# Designing a nanobody against a bacterial RelE/ParE family toxin

The starting design is a 118-residue nanobody that sits against a mostly helical face of its target, a RelE/ParE family toxin from a bacterial type II toxin-antitoxin system. All structures and outcomes described here are computed predictions, not laboratory measurements.

Target sequence: MRVELSAYVEPDLDEIAAYIAADHPARAVSFIDEIAERFKRIGENPRLYQVRPDIRPDMRLAVHGKYLIMFWILVDSVSIERVVHGSRNLVDLAYPEGHTGNA

Starting nanobody: EVQLQASGGGLVQPGGSLRLSCAASGITGDIFLMSWYRQAPGKQREVVATIFSGGTTLYQDSVEGRFTISRDMAKNTVYLQMNSLKPEDTAVYFCNARLSGSLSDRYWGQGTQVTVSS

The two are predicted to dock like this:
């Protein structure tokens, strides 16, 4: 399936790359390469990844090291929504309009 | 068709300076990042410096403080200012661009030779 990125993904990756580069500049670049390849692999077989309705309906996660790739399956494409550290509040990230997770 | 044209290589004495340029043409969207790589004879290609669309710059440890990556947004051109050159910087230098969007579109320029010899 074709892979599409939300408007949040590139800023997410820039932030992660800057964080990694503080200690390991070459690793920051290789991380971007790994994530881009992982997006391609998700697009090839997206239904292998478990649905996480506790975060948001139809949301799926792929694990990449300490990071999570949040995505869902559309009709003819996969939409990558976020790439974030696994310690982040995933519900807040899944609802960028300020959802607090009270429900 | 996306094309990257690298230029600015040459022969220089140790301690000298060179400026590499990489002009991108045929771009129909935004560029997420541009990098300079180098490959010395018998070595693997390695990343030297990277600049992201958000302005973040990254450098290999061996060149930090000596090399500066910058870009001209209006010209879709990236530069590598190389100061205090050493014989170990001798290599073919390649530019690379990764496009915004799926991030799967990655393009390489032809190499430009940098030779630092006394």
């Amino acid at each position: 399936m074709r892979v599409e990125l939300s408007a949040y993904v590139e800023p997410d990756l820039d932030e992660i790359a800057a964080y990694i580069a503080a200690d390991h500049p070459a690793r920051a670049v290789s991380f971007i390469d790994e994530i881009a390849e992982r997006f391609k692999r998700i697009g090839e077989n997206p239904r292998l990844y478990q649905v996480r309705p506790d975060i948001r309906p139809d949301m799926r996660l792929a694990v990449h090291g300490k990071y999570l790739i949040m995505f869902w399956i559309l009709v003819d494409s996969v939409s990558i929504e976020r790439v974030v550290h696994g310690s982040r509040n995933l519900v807040d990230l899944a609802y960028p309009e300020g959802h607090t997770g009270n429900a | 068709e996306v094309q990257l044209q690298a230029s600015g290589g040459g022969l220089v004495q140790p301690g000298g300076s060179l400026r590499l340029s990489c002009a991108a043409s045929g771009i129909t969207g935004d560029i997420f990042l541009m990098s300079w790589y180098r490959q010395a004879p018998g070595k693997q290609r390695e990343v030297v410096a990277t600049i992201f669309s958000g302005g973040t710059t990254l450098y290999q440890d061996s060149v930090e403080g000596r090399f500066t990556i910058s870009r001209d947004m209006a010209k879709n051109t990236v530069y590598l200012q190389m100061n205090s050159l050493k014989p170990e910087d001798t290599a073919v230098y390649f530019c690379n661009a990764r496009l915004s969007g799926s991030l799967s579109d990655r393009y390489w320029g032809q190499g430009t030779q940098v030779t630092v010899s006394s």

Residues are numbered sequentially along each chain, not by an antibody scheme. The binder's CDR1 loop places Phe32 and Leu33 against target Ile32, while Phe52, Thr56 and Leu58 of CDR2 follow the target helix from Asp14 to Ala21. Framework Val47 rests on target Ala26 and Val29. In CDR3, Ser100, Gly101 and Leu103 gather around target Glu10, and Arg98 and Arg106 both pair with target Asp33. Each variant is built on, and compared with, the best design so far, called the template.

1. Binder Gly101, whose backbone hydrogen-bonds to target Glu10, is changed to Asp. The variant underperforms in silico. Asp101 loses that bond and only grazes target Val3, Glu4 and Leu5. A carboxylate is probably unwelcome near the acidic glutamate, and the loop may need glycine's flexibility.

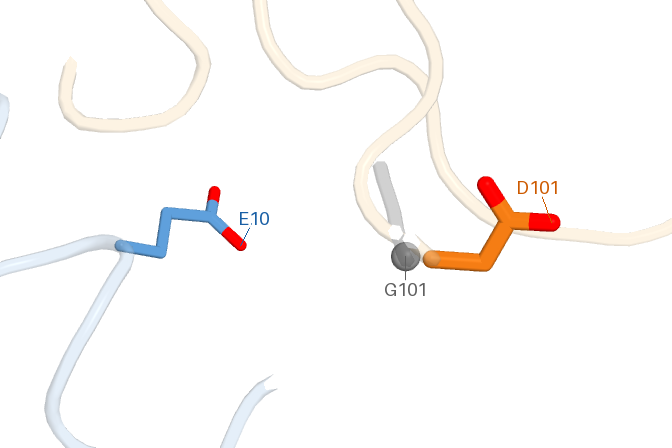
Gly101 to Asp beside target Glu10, with the old residue in gray, the new in orange and the target in blue. Here and below, any dashes link polar atoms that lie close in one sampled model; a bond that most other predictions lack is treated as absent in the text.

2. This variant combines Leu58 to Ile with Arg98 to Tyr. The leucine touches target Ala21, and the arginine forms a salt bridge with target Asp33. Predicted binding is much tighter, and the variant becomes the template. Ile58 reaches target Pro25 as well as Ala21, while Tyr98 lies against target Ile32 and Ala36 and hydrogen-bonds to Asp33. Binder Ser104 gains a backbone hydrogen bond to target Lys40. Better coverage of nonpolar surface is the likely reason, though the credit cannot be divided between the substitutions.

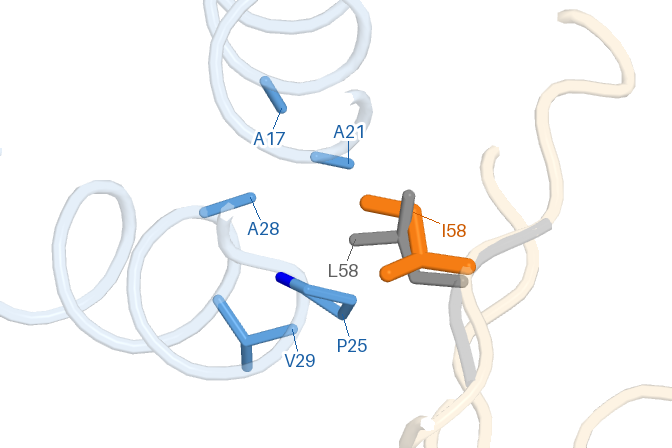
Leu58 to Ile among target Ala17, Ala21, Pro25, Ala28 and Val29.

3. Ser100 to His replaces a hydrogen-bond partner of target Glu10, and Leu103 to Glu replaces a side chain resting on target Leu5 and Phe39. The pair underperforms the template by a wide margin in silico. No reliable binding pose emerges, but placing a charge against a hydrophobic patch is a plausible cause.

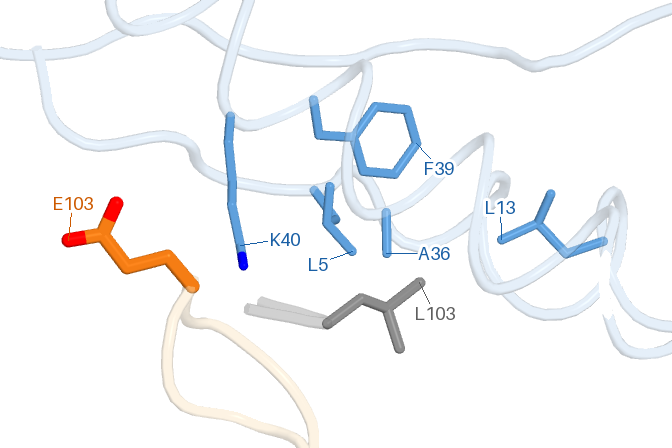
Leu103 to Glu, overlaid on the template's pose, near target Leu5, Leu13, Ala36, Phe39 and Lys40.

4. Ser104, bonded through its backbone to target Lys40, is changed to Ile. Predicted binding is essentially unchanged, so the template stays. Ile104 leans on the lysine without the hydrogen bond, and binder Leu103 picks up contact with target Glu10. The bond appears to be replaceable.

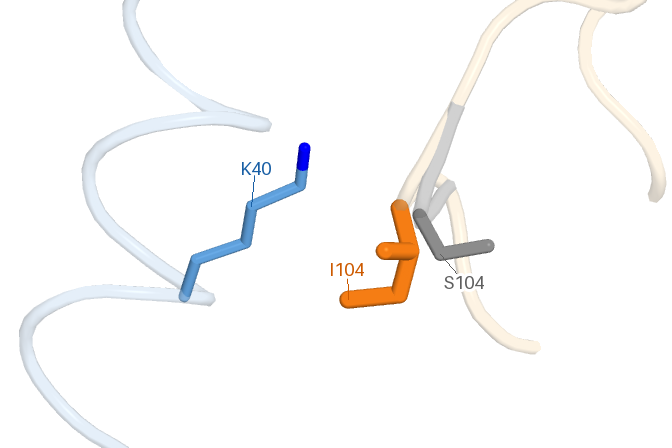
Ser104 to Ile next to target Lys40.

5. Phe32 to Tyr adds a hydroxyl to a ring that lies against target Glu10 and Leu13. This variant is predicted to bind more weakly. Tyr32 leaves the leucine and hydrogen-bonds to target Asp14, which loses its bond to binder Thr56. The hydroxyl seems merely to displace an existing partner at the cost of hydrophobic packing.

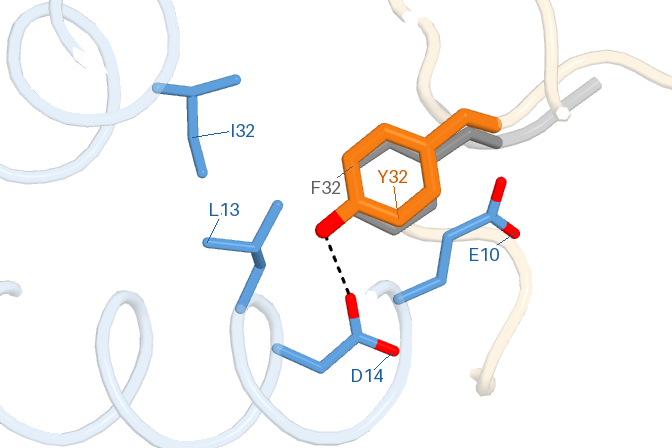
Phe32 to Tyr with target Glu10, Leu13, Asp14 and Ile32.

6. Phe52 to Tyr is paired with Gly54 to Pro. The phenylalanine covers target Asp14, Ala17 and Ile32, and the glycine just brushes Asp14. In silico, the variant underperforms badly. Tyr52 keeps the same neighbors, Pro54 presses on the aspartate, and binder Gly101 gains a backbone bond with target Leu5. These contacts do not explain the loss, which might reflect a buried hydroxyl or a strained loop.

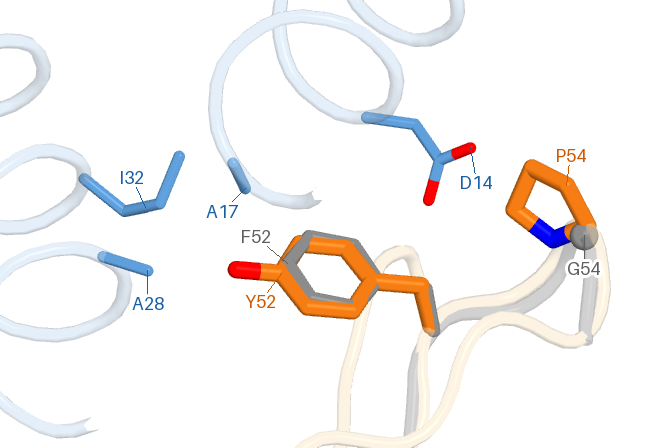
Phe52 to Tyr and Gly54 to Pro facing target Asp14, Ala17, Ala28 and Ile32.

7. The substitutions are Thr56 to Tyr and Tyr98 to Trp. Thr56 hydrogen-bonds to target Asp14 and touches Ala18, while Tyr98 bonds to target Asp33 and covers Ile32 and Ala36. Much weaker binding is predicted. Trp98 extends to target Leu13 and Phe39, and new hydrogen bonds appear elsewhere, but both substituted positions lose their bonds to the aspartates. Extra bulk apparently fails to compensate.

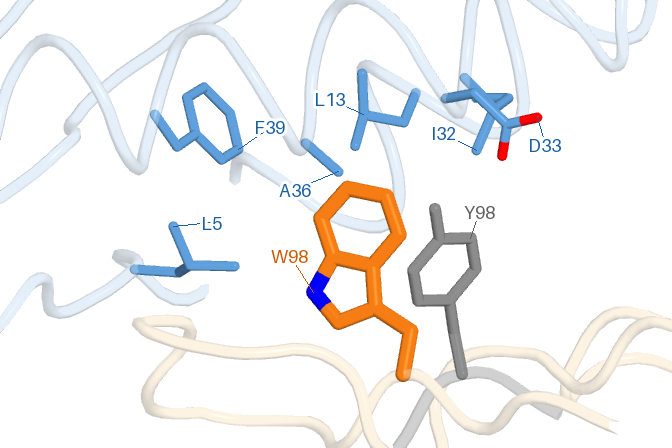
Tyr98 to Trp among target Leu5, Leu13, Ile32, Asp33, Ala36 and Phe39.

8. Ile58, in contact with target Ala21 and Pro25, returns to Leu, and Arg106, paired with target Asp33, changes to Lys. The result is predicted to bind far more weakly. Lys106 keeps the salt bridge, whereas Leu58 no longer reaches the proline, and binder Ser104 loses its backbone bond. Isoleucine's shape may fit better, although neither substitution is isolated here.

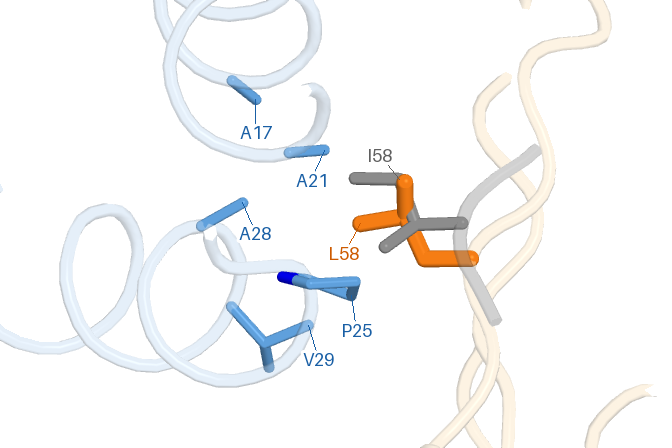
Ile58 to Leu near target Ala17, Ala21, Pro25, Ala28 and Val29.

9. Phe32 to His exchanges the ring that meets target Glu10 and Leu13. The variant strongly underperforms in silico. His32 retains only the glutamate contact, and that glutamate now bonds to binder Ser53 in place of Gly101. A smaller, more polar ring is probably a poor partner for the target's leucine.

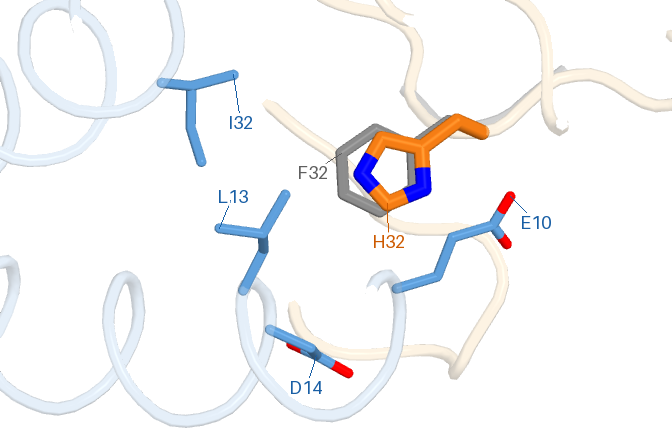
Phe32 to His with target Glu10, Leu13, Asp14 and Ile32.

10. Ser100, which hydrogen-bonds to target Glu10, is changed to Tyr. Predicted binding weakens sharply. Tyr100 lies on target Leu5 and Glu10 and bonds to the backbone of target Ser6, but the serine's bond is gone, as are those made by binder Thr56 and Ser104. The large ring may shift the binder's seating.

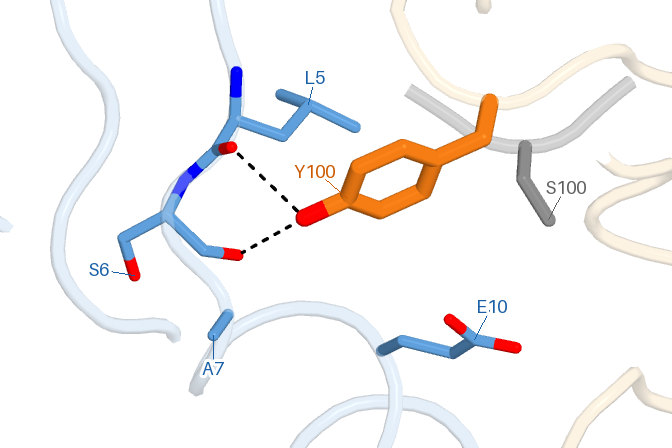
Ser100 to Tyr beside target Leu5, Ser6, Ala7 and Glu10.

11. Arg106 to Ile replaces the salt-bridge partner of target Asp33. The variant performs on a par with the template in silico and is not carried forward. Ile106 scarcely reaches the aspartate, while binder Gly101 gains a backbone bond with target Leu5. Either the salt bridge contributes little or the new bond offsets its loss.

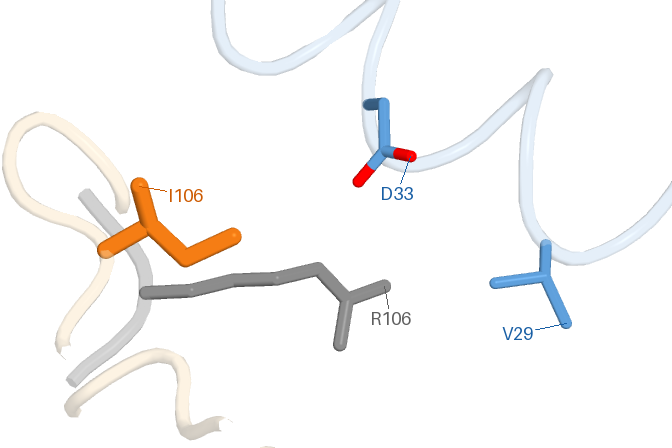
Arg106 to Ile near target Val29 and Asp33.

12. Ser100 to Asn puts an amide in place of the hydroxyl that bonds to target Glu10. Weaker binding is predicted. Asn100 touches the glutamate without hydrogen-bonding to it, suggesting that the length and geometry of the donor matter as well as its polarity.

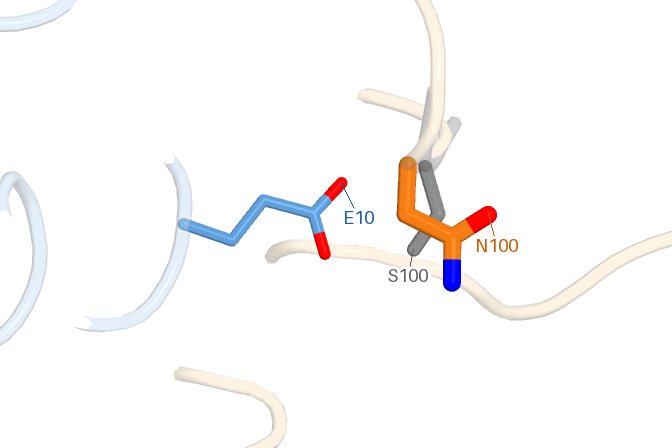
Ser100 to Asn next to target Glu10.

13. Phe32 to Lys is combined with Ser104 to Phe. In the template, Phe32 contacts target Glu10 and Leu13, and the Ser104 backbone bonds to target Lys40. This variant underperforms severely in silico. It cannot be placed on the target with confidence, so its contacts are unknown. Losing the hydrophobic ring at binder position 32 is a reasonable suspect.

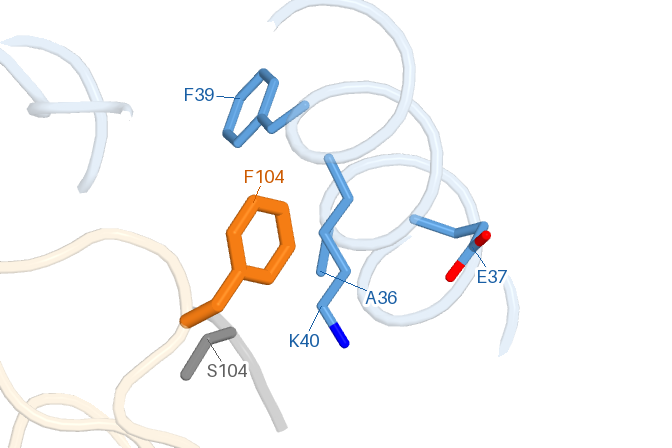
Ser104 to Phe with target Ala36, Glu37, Phe39 and Lys40.

14. Tyr98 to Trp is now made alone, at the residue that covers target Ile32 and Ala36 and hydrogen-bonds to Asp33. It is predicted to bind much more weakly. Trp98 keeps both nonpolar contacts but loses the hydrogen bond, and binder Ser104 loses its bond to target Lys40. Tyrosine probably suits this site because it packs while also placing a hydroxyl beside the aspartate.

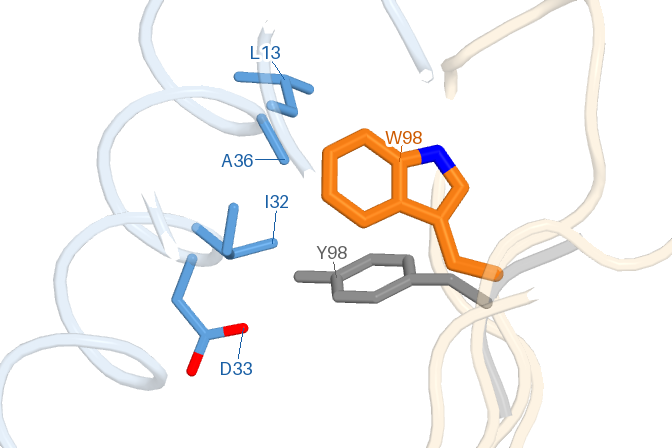
Tyr98 to Trp facing target Leu13, Ile32, Asp33 and Ala36.

15. Binder Leu33, which rests on target Ile32, changes to Lys, and Arg106, the partner of target Asp33, changes to Tyr. Together they underperform in silico. Lys33 still touches the isoleucine, Tyr106 finds no lasting contact, and binder Ser104 loses its backbone bond. A charge beside nonpolar surface may be the larger cost, since variant 11 tolerates losing the salt bridge.

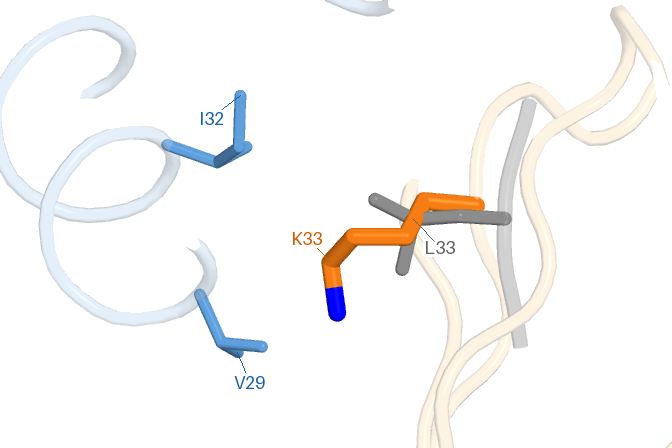
Leu33 to Lys near target Val29 and Ile32.

16. Gly54 to Lys accompanies Ile58 to Val. The glycine lies at the edge of target Asp14, and the isoleucine touches target Ala21 and Pro25. The variant is predicted to bind more weakly. Lys54 meets target Pro11 and Asp14, and Val58 keeps both neighbors, so the contacts offer no clear explanation. The loop may prefer glycine, or valine may fill its site less completely.

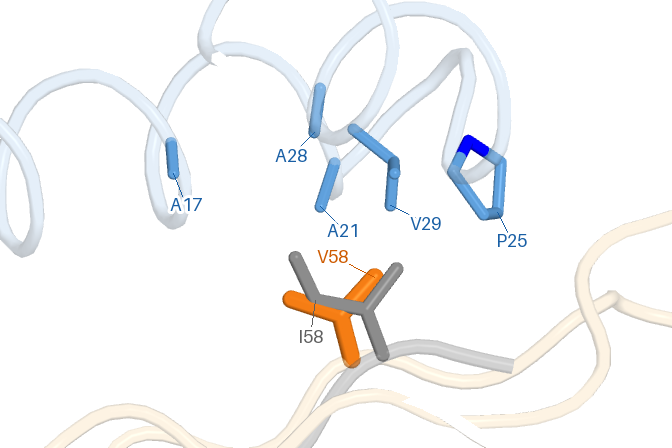
Ile58 to Val among target Ala17, Ala21, Pro25, Ala28 and Val29.

17. Phe52, which spans target Asp14, Ala17 and Ile32, is changed to Gly. Predicted binding is far weaker. Gly52 makes only glancing contact with the aspartate, and binder Thr56 loses its bond to that residue. The ring likely supplies important packing and helps hold CDR2 in place.

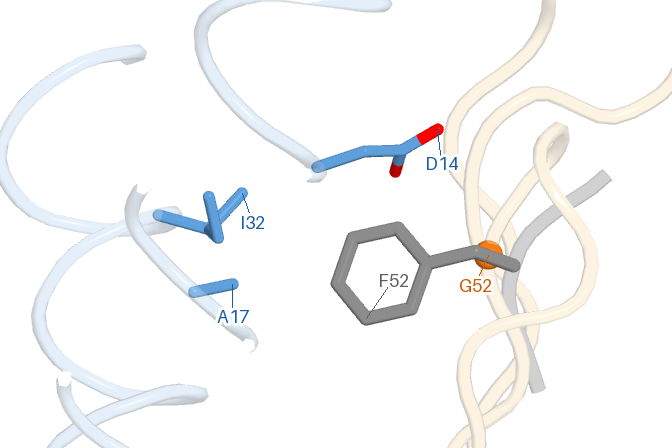
Phe52 to Gly opposite target Asp14, Ala17 and Ile32.

18. Thr56 to His and Ser100 to His alter the hydrogen-bond partners of target Asp14 and Glu10, respectively. The threonine also touches target Ala18. The combination underperforms in silico. Both histidines preserve these interactions, so lost contacts do not account for the result. The larger rings may make the same bonds less favorably.

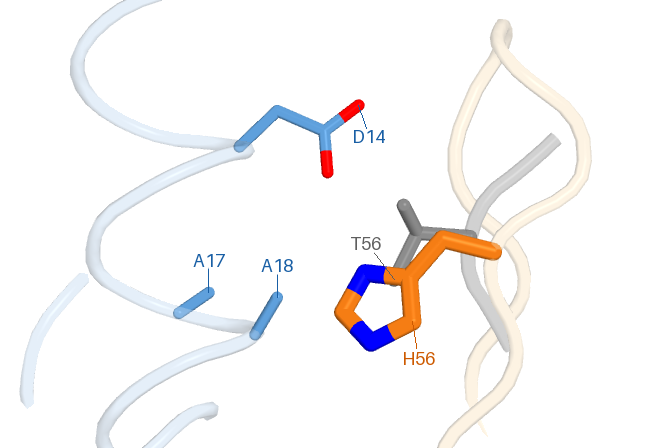
Thr56 to His beside target Asp14, Ala17 and Ala18.

19. Ser104, with its backbone bond to target Lys40, is changed to Gly. The variant outperforms the template in silico and replaces it. Gly104 itself only skims target Ala36 and Lys40, but binder Asp105 now forms a salt bridge with the lysine, and binder Gly101 pairs with the backbone of target Leu5. Glycine's flexibility may let its CDR3 neighbors settle more favorably.

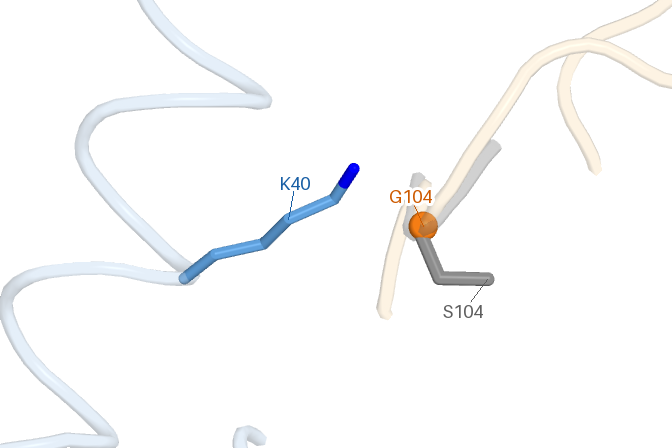
Ser104 to Gly next to target Lys40.

The best design overall is variant 19, which carries Leu58 to Ile, Arg98 to Tyr and Ser104 to Gly. Its interface is modelled with confidence, and it is predicted to bind much more tightly than the starting design.

Final nanobody: EVQLQASGGGLVQPGGSLRLSCAASGITGDIFLMSWYRQAPGKQREVVATIFSGGTTIYQDSVEGRFTISRDMAKNTVYLQMNSLKPEDTAVYFCNAYLSGSLGDRYWGQGTQVTVSS

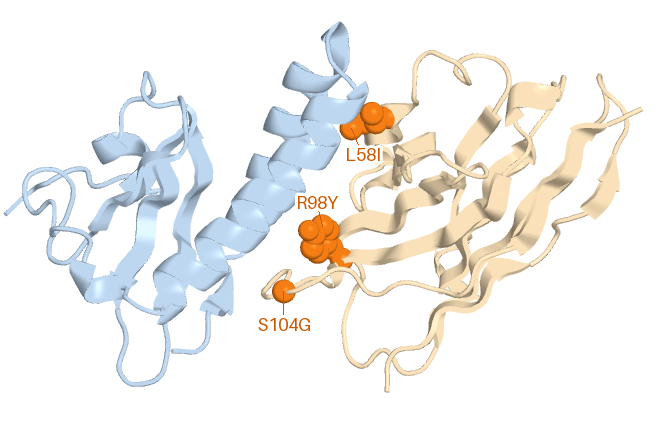
The final complex, with the target in pale blue, the binder in pale orange and the side chains that differ from the start as orange spheres.

Against this target, the predictions favor closely fitted hydrophobic side chains interspersed with neutral hydrogen-bond donors. Binder Phe32 covers target Leu13, Phe52 covers target Ala17 and Ile32, and Ile58 reaches target Ala21 and Pro25. Binder Val47 meets target Ala26 and Val29, and Leu103 lies on target Leu5, Ala36 and Phe39. Tyr98 combines packing with a bond to target Asp33, while the small hydroxyl residues Thr56 and Ser100 serve target Asp14 and Glu10. Glycine is favored at binder positions 101 and 104, and the salt bridge from Arg106 appears dispensable.

The predictions disfavor more polar rings at binder position 32, removal of the ring at 52, tryptophan at 98, larger residues at 100 and aspartate at 101. Paired substitutions also suggest, less firmly, avoiding charges at 33 and 103 and keeping Gly54. Additional contacts alone are a poor guide, because the favored side chains fit their sites while preserving the packing and polar anchors around them.